The target is a cyclic nucleotide-binding domain-containing protein from Nitrospinota.

Target sequence: MKRLYFKPNTDVIKEGDLGDCAYIVEAGSLEVSKINNQNNKQVLGRLKENDIFGELGLIDGLPRSATVTALEDCTIKVLTKDSFNSLAKNRPEALMPIFKVLASRLRSTLKQVIGVPNHG

Starting binder sequence: MITEKEKQRIINYLSKILFWLDFLGVSPDSKDVRAIRKGRNKLARGEYSKKQEEKLLKLFNKYFV

Here is the predicted structure of the unmutated complex.
Amino acid sequence: MKRLYFKPNTDVIKEGDLGDCAYIVEAGSLEVSKINNQNNKQVLGRLKENDIFGELGLIDGLPRSATVTALEDCTIKVLTKDSFNSLAKNRPEALMPIFKVLASRLRSTLKQVIGVPNHG
Amino acid sequence: MITEKEKQRIINYLSKILFWLDFLGVSPDSKDVRAIRKGRNKLARGEYSKKQEEKLLKLFNKYFV
């Protein structure tokens, strides 16, 4: 995987851009934000080491739904669509760690949010 | 609030993750696959409270970039 380096306050992903790669945080932390209906920045959360973001662009190629900005010096690994497609064809087992992380995160999220609907 | 477009986008994402887990050979009986499938079905059927909807949107917007 190719590595990129970002200084604080540098956007890695900008809302509305077309993206063809996903990113994995190797070091540092980042902020996820959107511009709300009142044209103000709304912070949605933070990303840290080993978090994956931008993966939707690999899977379906849709425009970036939020802006991701480095909060400090960051080292980011890049998985391009071409590399993803090559791995899927030739070495699909290499994708397993990525999908296991996403699946575990989704399981935790969905069980807390949807899987216990009557607990309120 | 989740709009119908946002709900459908989340459902589509869950379906794509399920496809890839199957392609990679993850058992359909695994706890991850079962949780994702159950969550997708509940979202599609509207089986969630307003509070659950808000929490879901917040968490998914963090990761849907």

All structures here are computed rather than measured, so every effect on binding is a prediction.

What happens when binder Lys42, which rests against target Ile114 from helix 2, reverses its charge in Lys42Glu?

Result: The variant is a far poorer predicted binder than the starting design, and the model cannot place it reliably. Glutamate may be too short to cover Ile114 while keeping its charge clear, as lysine can.

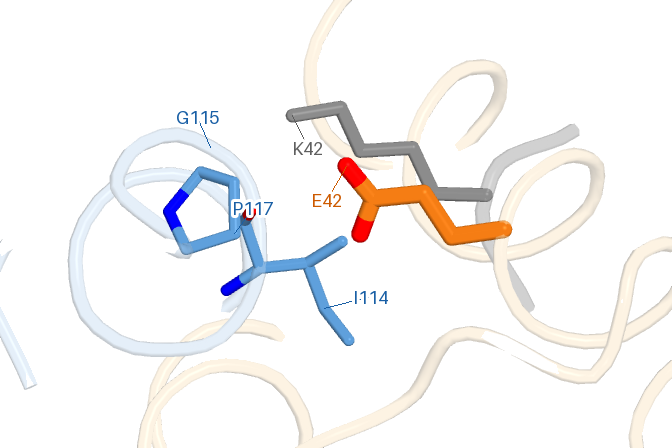
Lys42Glu overlaid on the earlier pose, with the old side chain gray, the new one orange, and target Ile114, Gly115 and Pro117 blue. In every panel, a dashed line is a polar contact in that particular model; the discussion ignores those that don't recur across predictions.

In binder helix 3, Gln52 touches target Val113 and hydrogen-bonds to the backbone of Val113 and Val116. What does Gln52Trp do?

Result: The substitution is computed to be highly unfavorable, leaving no dependable binding arrangement. Glutamine's amide can both donate and accept hydrogen bonds, a role the bulky indole probably cannot fill.

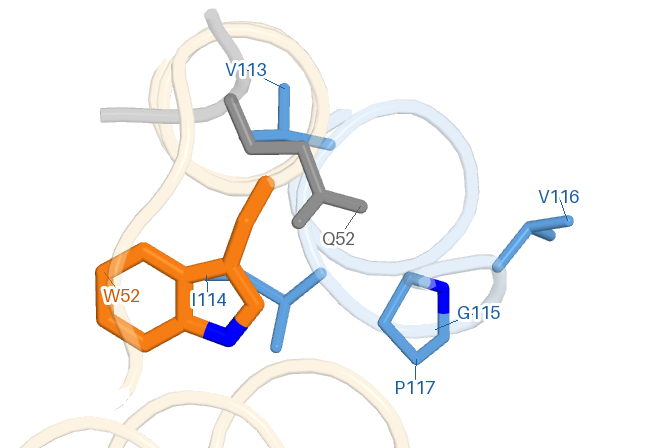
Gln52Trp overlaid on the earlier pose, beside target Val113 through Pro117.

Ile36, in binder helix 2, sits against target Ala103 and Leu106. How does Ile36Arg fare?

Result: By the model, it is much less likely to bind than the starting design. Its contacts are uncertain, but burying a long, charged side chain against two nonpolar residues is a plausible cost.

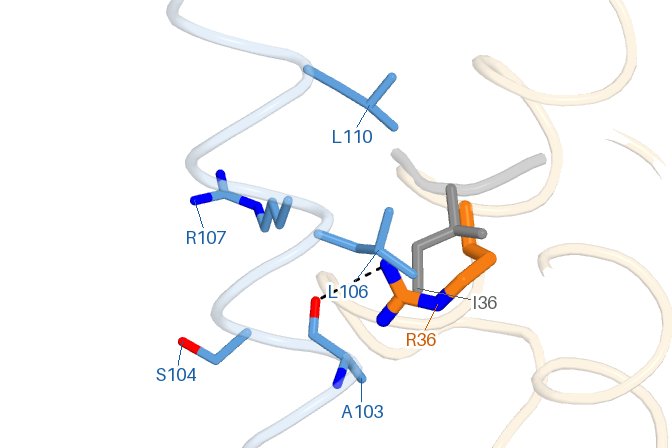
Ile36Arg with target Ala103, Leu106, Arg107 and Leu110.

What follows from Lys16Glu in binder helix 1, where the lysine touches target Ile59 and forms a salt bridge with Asp60?

Result: The modelled interface deteriorates sharply, and no clear complex emerges. The likely cause is that attraction to Asp60 turns into repulsion between two acids.

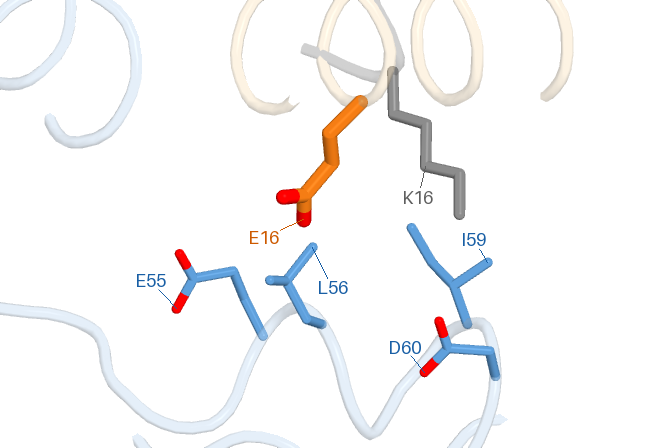
Lys16Glu with target Glu55, Leu56, Ile59 and Asp60.

Gln52Met puts a side chain of similar size where the binder's glutamine bonds to the backbone of target Val113 and Val116. What is the effect?

Result: This variant is expected to be a much weaker binder than the starting design and has no trustworthy placement. Since flexible methionine fares as badly as tryptophan, the missing amide seems a better explanation than bulk.

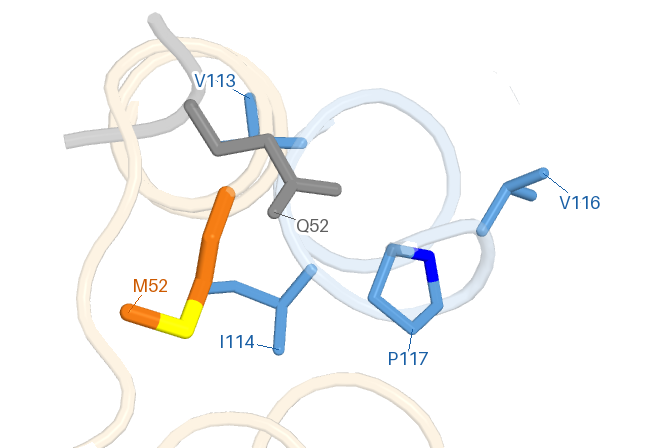
Gln52Met superimposed on the earlier pose, near target Val113 and Val116.

Arg9 of binder helix 1 lies against target Leu56 and Leu62. How does the charge-preserving Arg9Lys compare with the starting design?

Result: It is a far poorer predicted binder, with an unresolved position on the target. Positive charge alone appears insufficient, and arginine's broad, flat end may cover the leucines better.

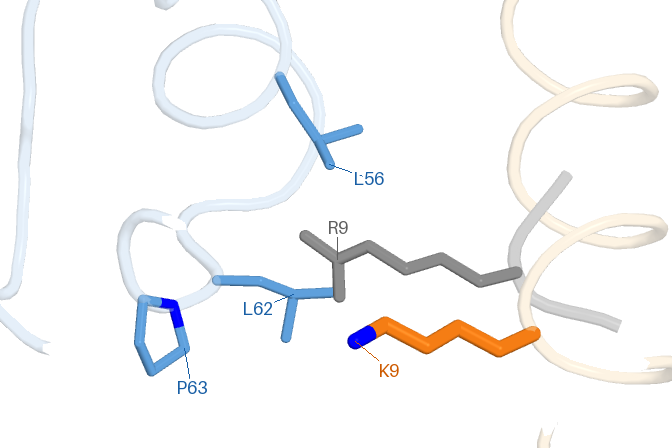
Arg9Lys overlaid on the earlier pose, with target Leu56, Leu62 and Pro63.

What if Leu43Ala shortens the leucine in binder helix 2 that contacts target Ile114?

Result: Binding becomes much less likely by the model, which finds no convincing fit, so the starting design remains the best design so far. A methyl group probably cannot reach far enough to replace leucine's hydrophobic contact.

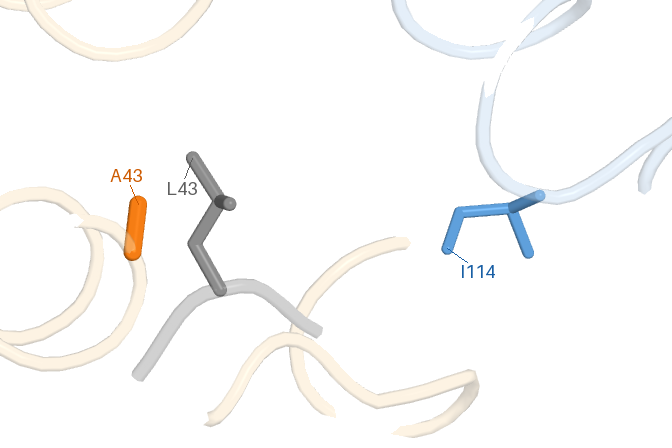
Leu43Ala and target Ile114.

Phe64, in the binder's C-terminal loop, makes a backbone hydrogen bond to target Ser65. What comes of Phe64His?

Result: The modelled interface improves, and the substitution is carried forward. His64 trades the Ser65 bond for one to target Glu55 and touches Leu106. Binder Tyr63 gains a backbone hydrogen bond to target Arg105, while binder Lys62 loses its bond to the target's Arg46 backbone and binder Val65 leaves target Ile13 and Val68. Histidine's ring can donate a hydrogen bond, unlike phenylalanine's, which may anchor the tail in a better position.

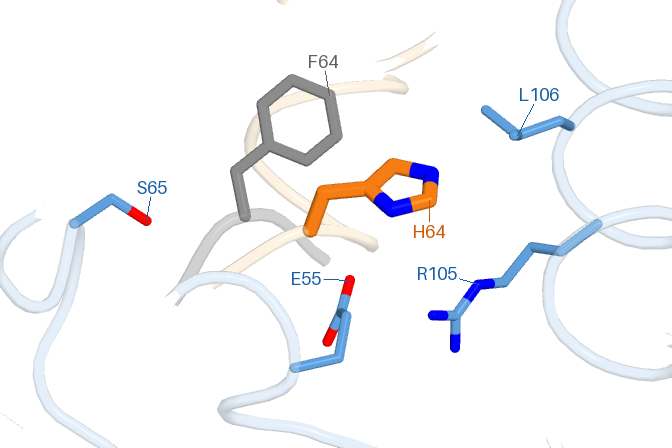
Phe64His with target Glu55, Ser65, Arg105 and Leu106.

With His64 in place, binder Leu43 still meets target Ile114. What does Leu43Val change?

Result: The variant is expected to be a much weaker binder than the best design so far. Valine only grazes Ile114. The binder also loses the Lys16 salt bridge to target Asp60, the Lys31 contact with target Arg107 and the Tyr63 bond to target Arg105. Leucine's reach may help seat the whole binder.

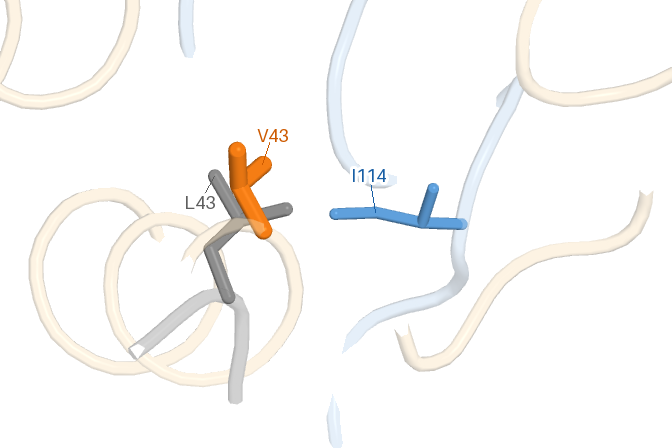
Leu43Val beside target Ile114.

Ile17, in binder helix 1, nestles against target Phe99 and Leu106. How does the larger side chain of Ile17Tyr do?

Result: It is computed to be unfavorable. Tyrosine keeps both contacts, adds target Leu102 and Ala103, and hydrogen-bonds to the backbone of Phe99 and Ala103. However, binder Lys16 loses its salt bridge, binder Leu21 leaves target Ala103, and binder Phe23 shifts from target Pro92 to Ala88. The ring may displace helix 1 enough to outweigh its local gains.

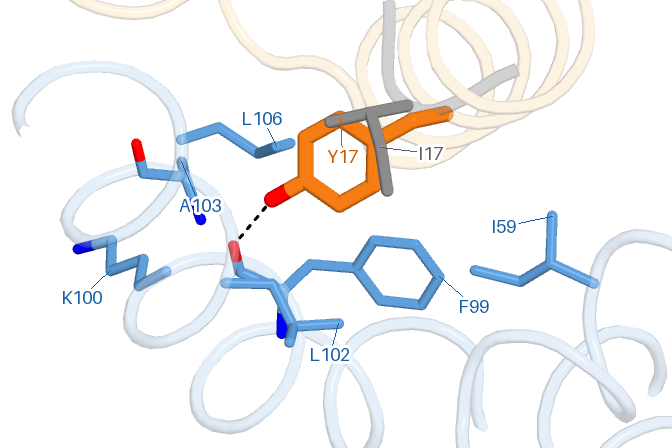
Ile17Tyr with target Phe99, Leu102, Ala103 and Leu106.

Lys31 of binder helix 2 touches target Arg107, bringing two positive charges together. What is the effect of Lys31Glu?

Result: Predicted binding is about the same, and the substitution is not kept. Glu31 forms a salt bridge with Arg107, while binder Phe23 loses contact with target Pro92. An ion pair at the rim may gain little over separate charges bathed in water.

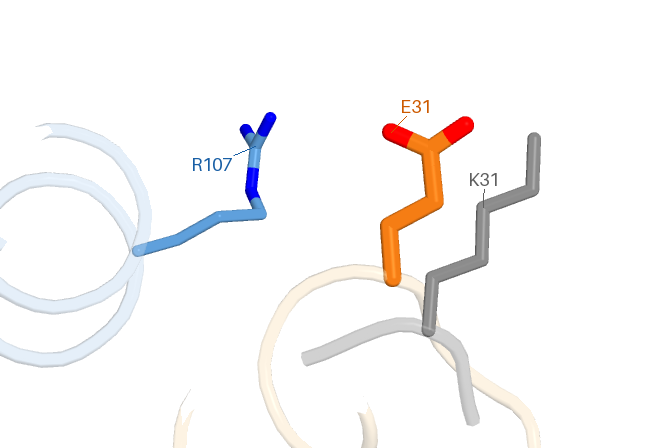
Lys31Glu and target Arg107.

How does the design respond when Leu43Pro replaces the binder leucine next to target Ile114?

Result: The modelled interface deteriorates severely, with no well-defined docking. Proline lacks leucine's reach and, having no backbone amide hydrogen, may also distort helix 2.

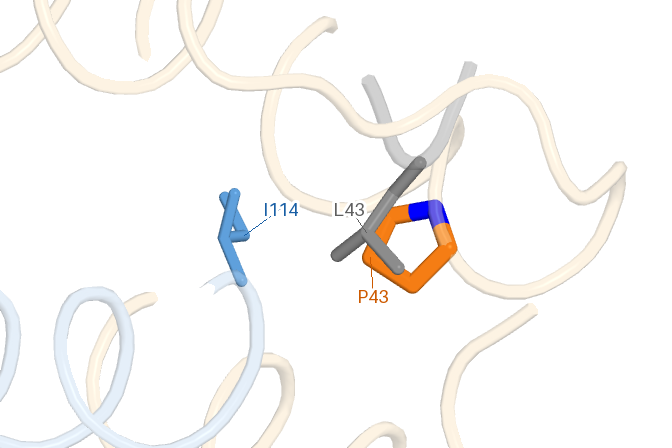
Leu43Pro with target Ile114.

And what of Leu43Glu, which places an acid at that same binder position facing target Ile114?

Result: This is a far poorer predicted binder whose contacts cannot be assigned. Glutamate has length but a charged tip. Together with alanine, valine and proline, it suggests that the position needs both reach and nonpolar character.

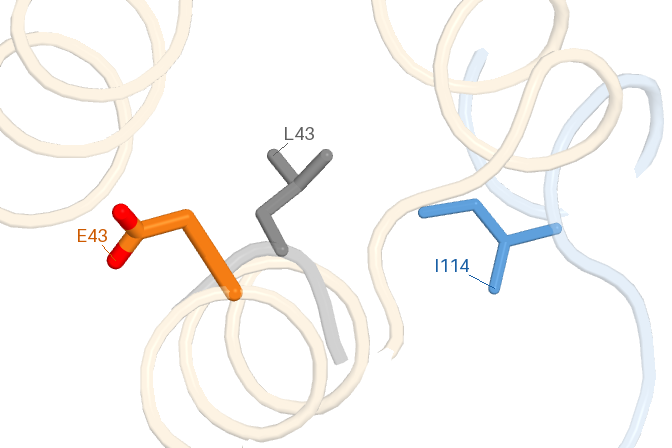
Leu43Glu superimposed on the earlier pose, near target Ile114.

The binder's own Leu56, in helix 3, leans on target Val113. What does Leu56Ala do?

Result: The computed effect is roughly neutral, and leucine stays. Alanine only brushes target Thr109 and Val113. Binder Gln52 loses its hydrogen bond to Val113 and binder Lys55 its contact there, while binder Lys38 reaches target Ile114. Leucine's bulk seems dispensable here.

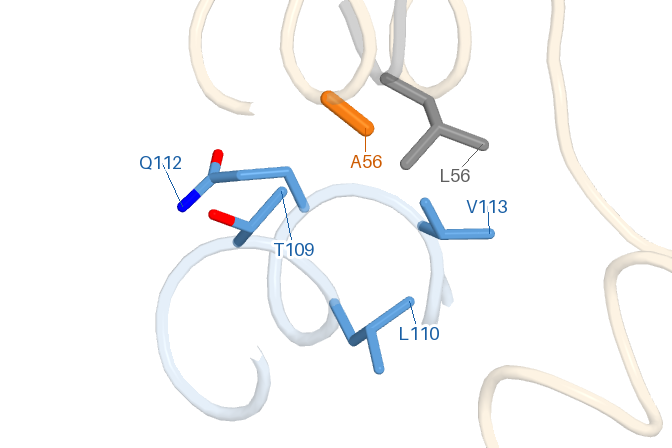
Leu56Ala with target Thr109, Leu110, Gln112 and Val113.

Leu24 of binder helix 1 sits among target Pro92, Leu95, Met96 and Phe99. How does Leu24Lys compare?

Result: The model makes it far less likely to bind and offers no reliable complex. This hydrophobic patch presumably cannot compensate for stripping water from a charged amine.

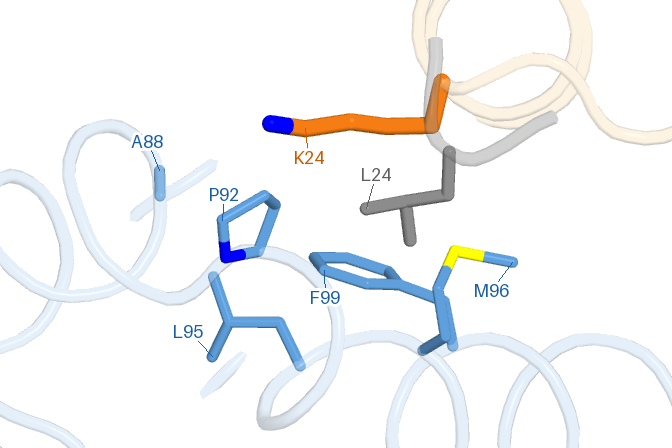
Leu24Lys with target Pro92, Leu95, Met96 and Phe99.

What happens when Leu56Asn puts a neutral amide where the binder's leucine touches target Val113?

Result: It is expected to bind about as well as the best design so far and is not adopted. Asparagine keeps the Val113 contact, and binder Tyr48 joins it. Binder Lys55 bonds to the backbone of target Gln112, while binder Lys42 leaves target Ile114. The site apparently tolerates a small polar group.

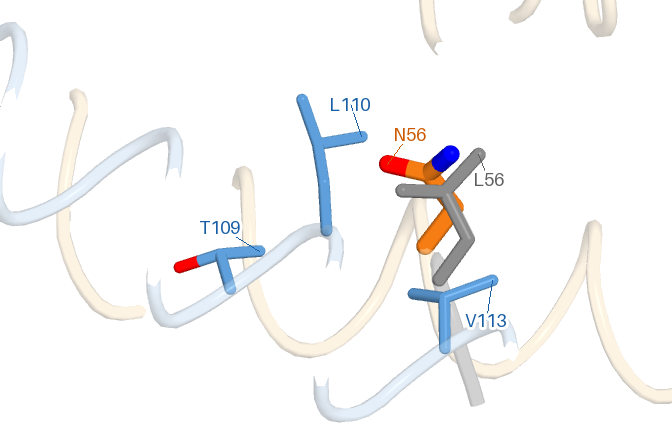
Leu56Asn with target Thr109, Leu110 and Val113.

Leu56Glu swaps that same binder leucine, beside target Val113, for a negative charge. How does it fare?

Result: The substitution is computed to be strongly unfavorable, and the binder's placement becomes uncertain. Because alanine and asparagine are tolerated, the likely problem is a carboxylate near a nonpolar surface, rather than the loss of leucine.

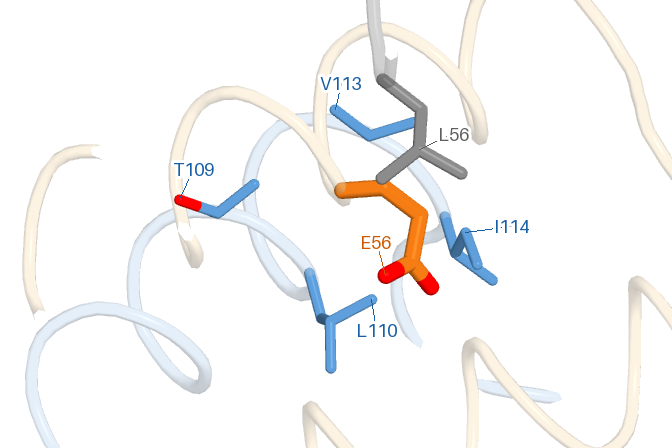
Leu56Glu overlaid on the earlier pose, with target Thr109, Leu110, Val113 and Ile114.

What does Leu24Phe bring to the site where the binder's leucine meets target Pro92, Leu95, Met96 and Phe99?

Result: Predicted binding hardly changes, so leucine is retained. Phenylalanine touches the same residues, suggesting that the patch accepts either hydrophobic shape. Elsewhere, binder Arg9 takes over the salt bridge to target Asp60 from binder Lys16 and touches target Leu56, and binder Tyr48 meets target Val113.

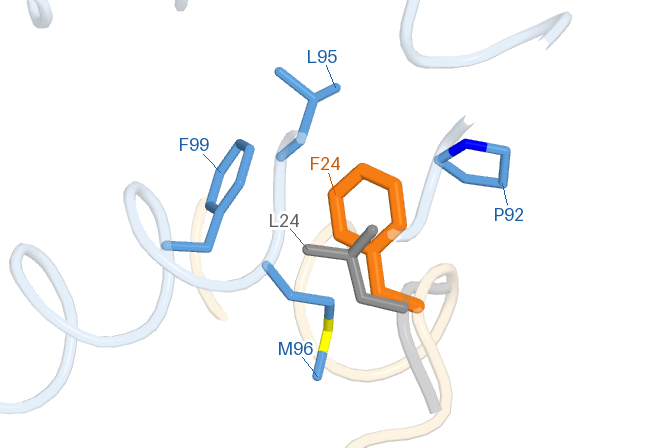
Leu24Phe among target Pro92, Leu95, Met96 and Phe99.

Tyr63, at the end of binder helix 3, lies against target Arg105 and hydrogen-bonds to it through the binder backbone. What follows from Tyr63Asn?

Result: The variant is a better predicted binder, and the substitution is kept. Asn63 retains the backbone bond but gives up the packing. New contacts join binder Ile17 to target Leu102, binder Tyr48 to target Val113, and binder His64 to target Leu56. Binder Lys42 leaves target Ile114, and binder Gln52 loses its hydrogen bond to target Val113. The smaller side chain may let the binder settle differently, though the contacts do not clearly explain the gain.

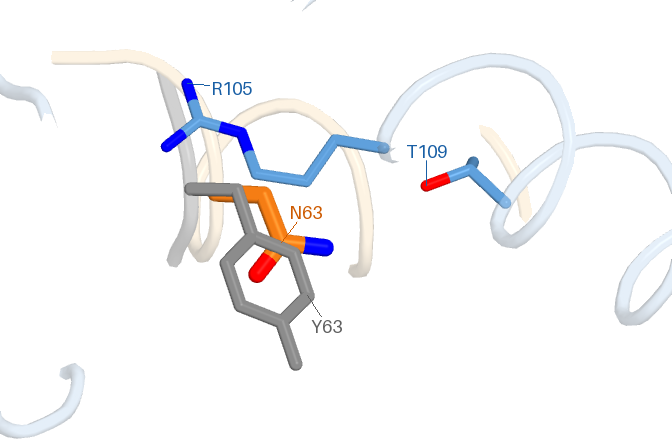
Tyr63Asn with target Arg105 and Thr109.

The best design overall carries Phe64His/Tyr63Asn and is expected to be a much stronger binder than the starting design.

Final sequence: MITEKEKQRIINYLSKILFWLDFLGVSPDSKDVRAIRKGRNKLARGEYSKKQEEKLLKLFNKNHV

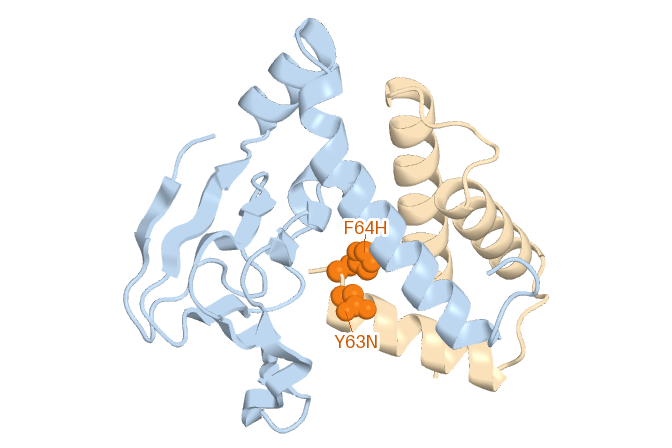
The final complex, with the target pale blue, the binder pale orange and the Phe64His/Tyr63Asn side chains as orange spheres.

What does this target want from a binder?

The predictions favor a hydrophobic face, formed by binder Leu14, Ile17, Trp20, Leu21, Leu24 and Ile36, covering the target surface around Phe99, Ala103 and Leu106. Position 24 accepts leucine or phenylalanine, whereas 17 prefers isoleucine to tyrosine. Beside this face, they favor polar partners for the target's acids: binder Tyr13 and His64 for Glu55, and binder Lys16 for Asp60. At binder position 63, whose backbone bonds to target Arg105, asparagine is preferred to tyrosine.

They also favor keeping binder Arg9, Lys42, Leu43 and Gln52, although 42 and 43 no longer pack against the target in the final model, so direct contact explains their importance only in part. The changes to avoid in the binder are positive charge at 24 or 36, glutamate at 16, 42, 43 or 56, a shorter side chain at 43, and loss of the amide at 52. Position 31 tolerates either charge, and 56 tolerates small neutral residues.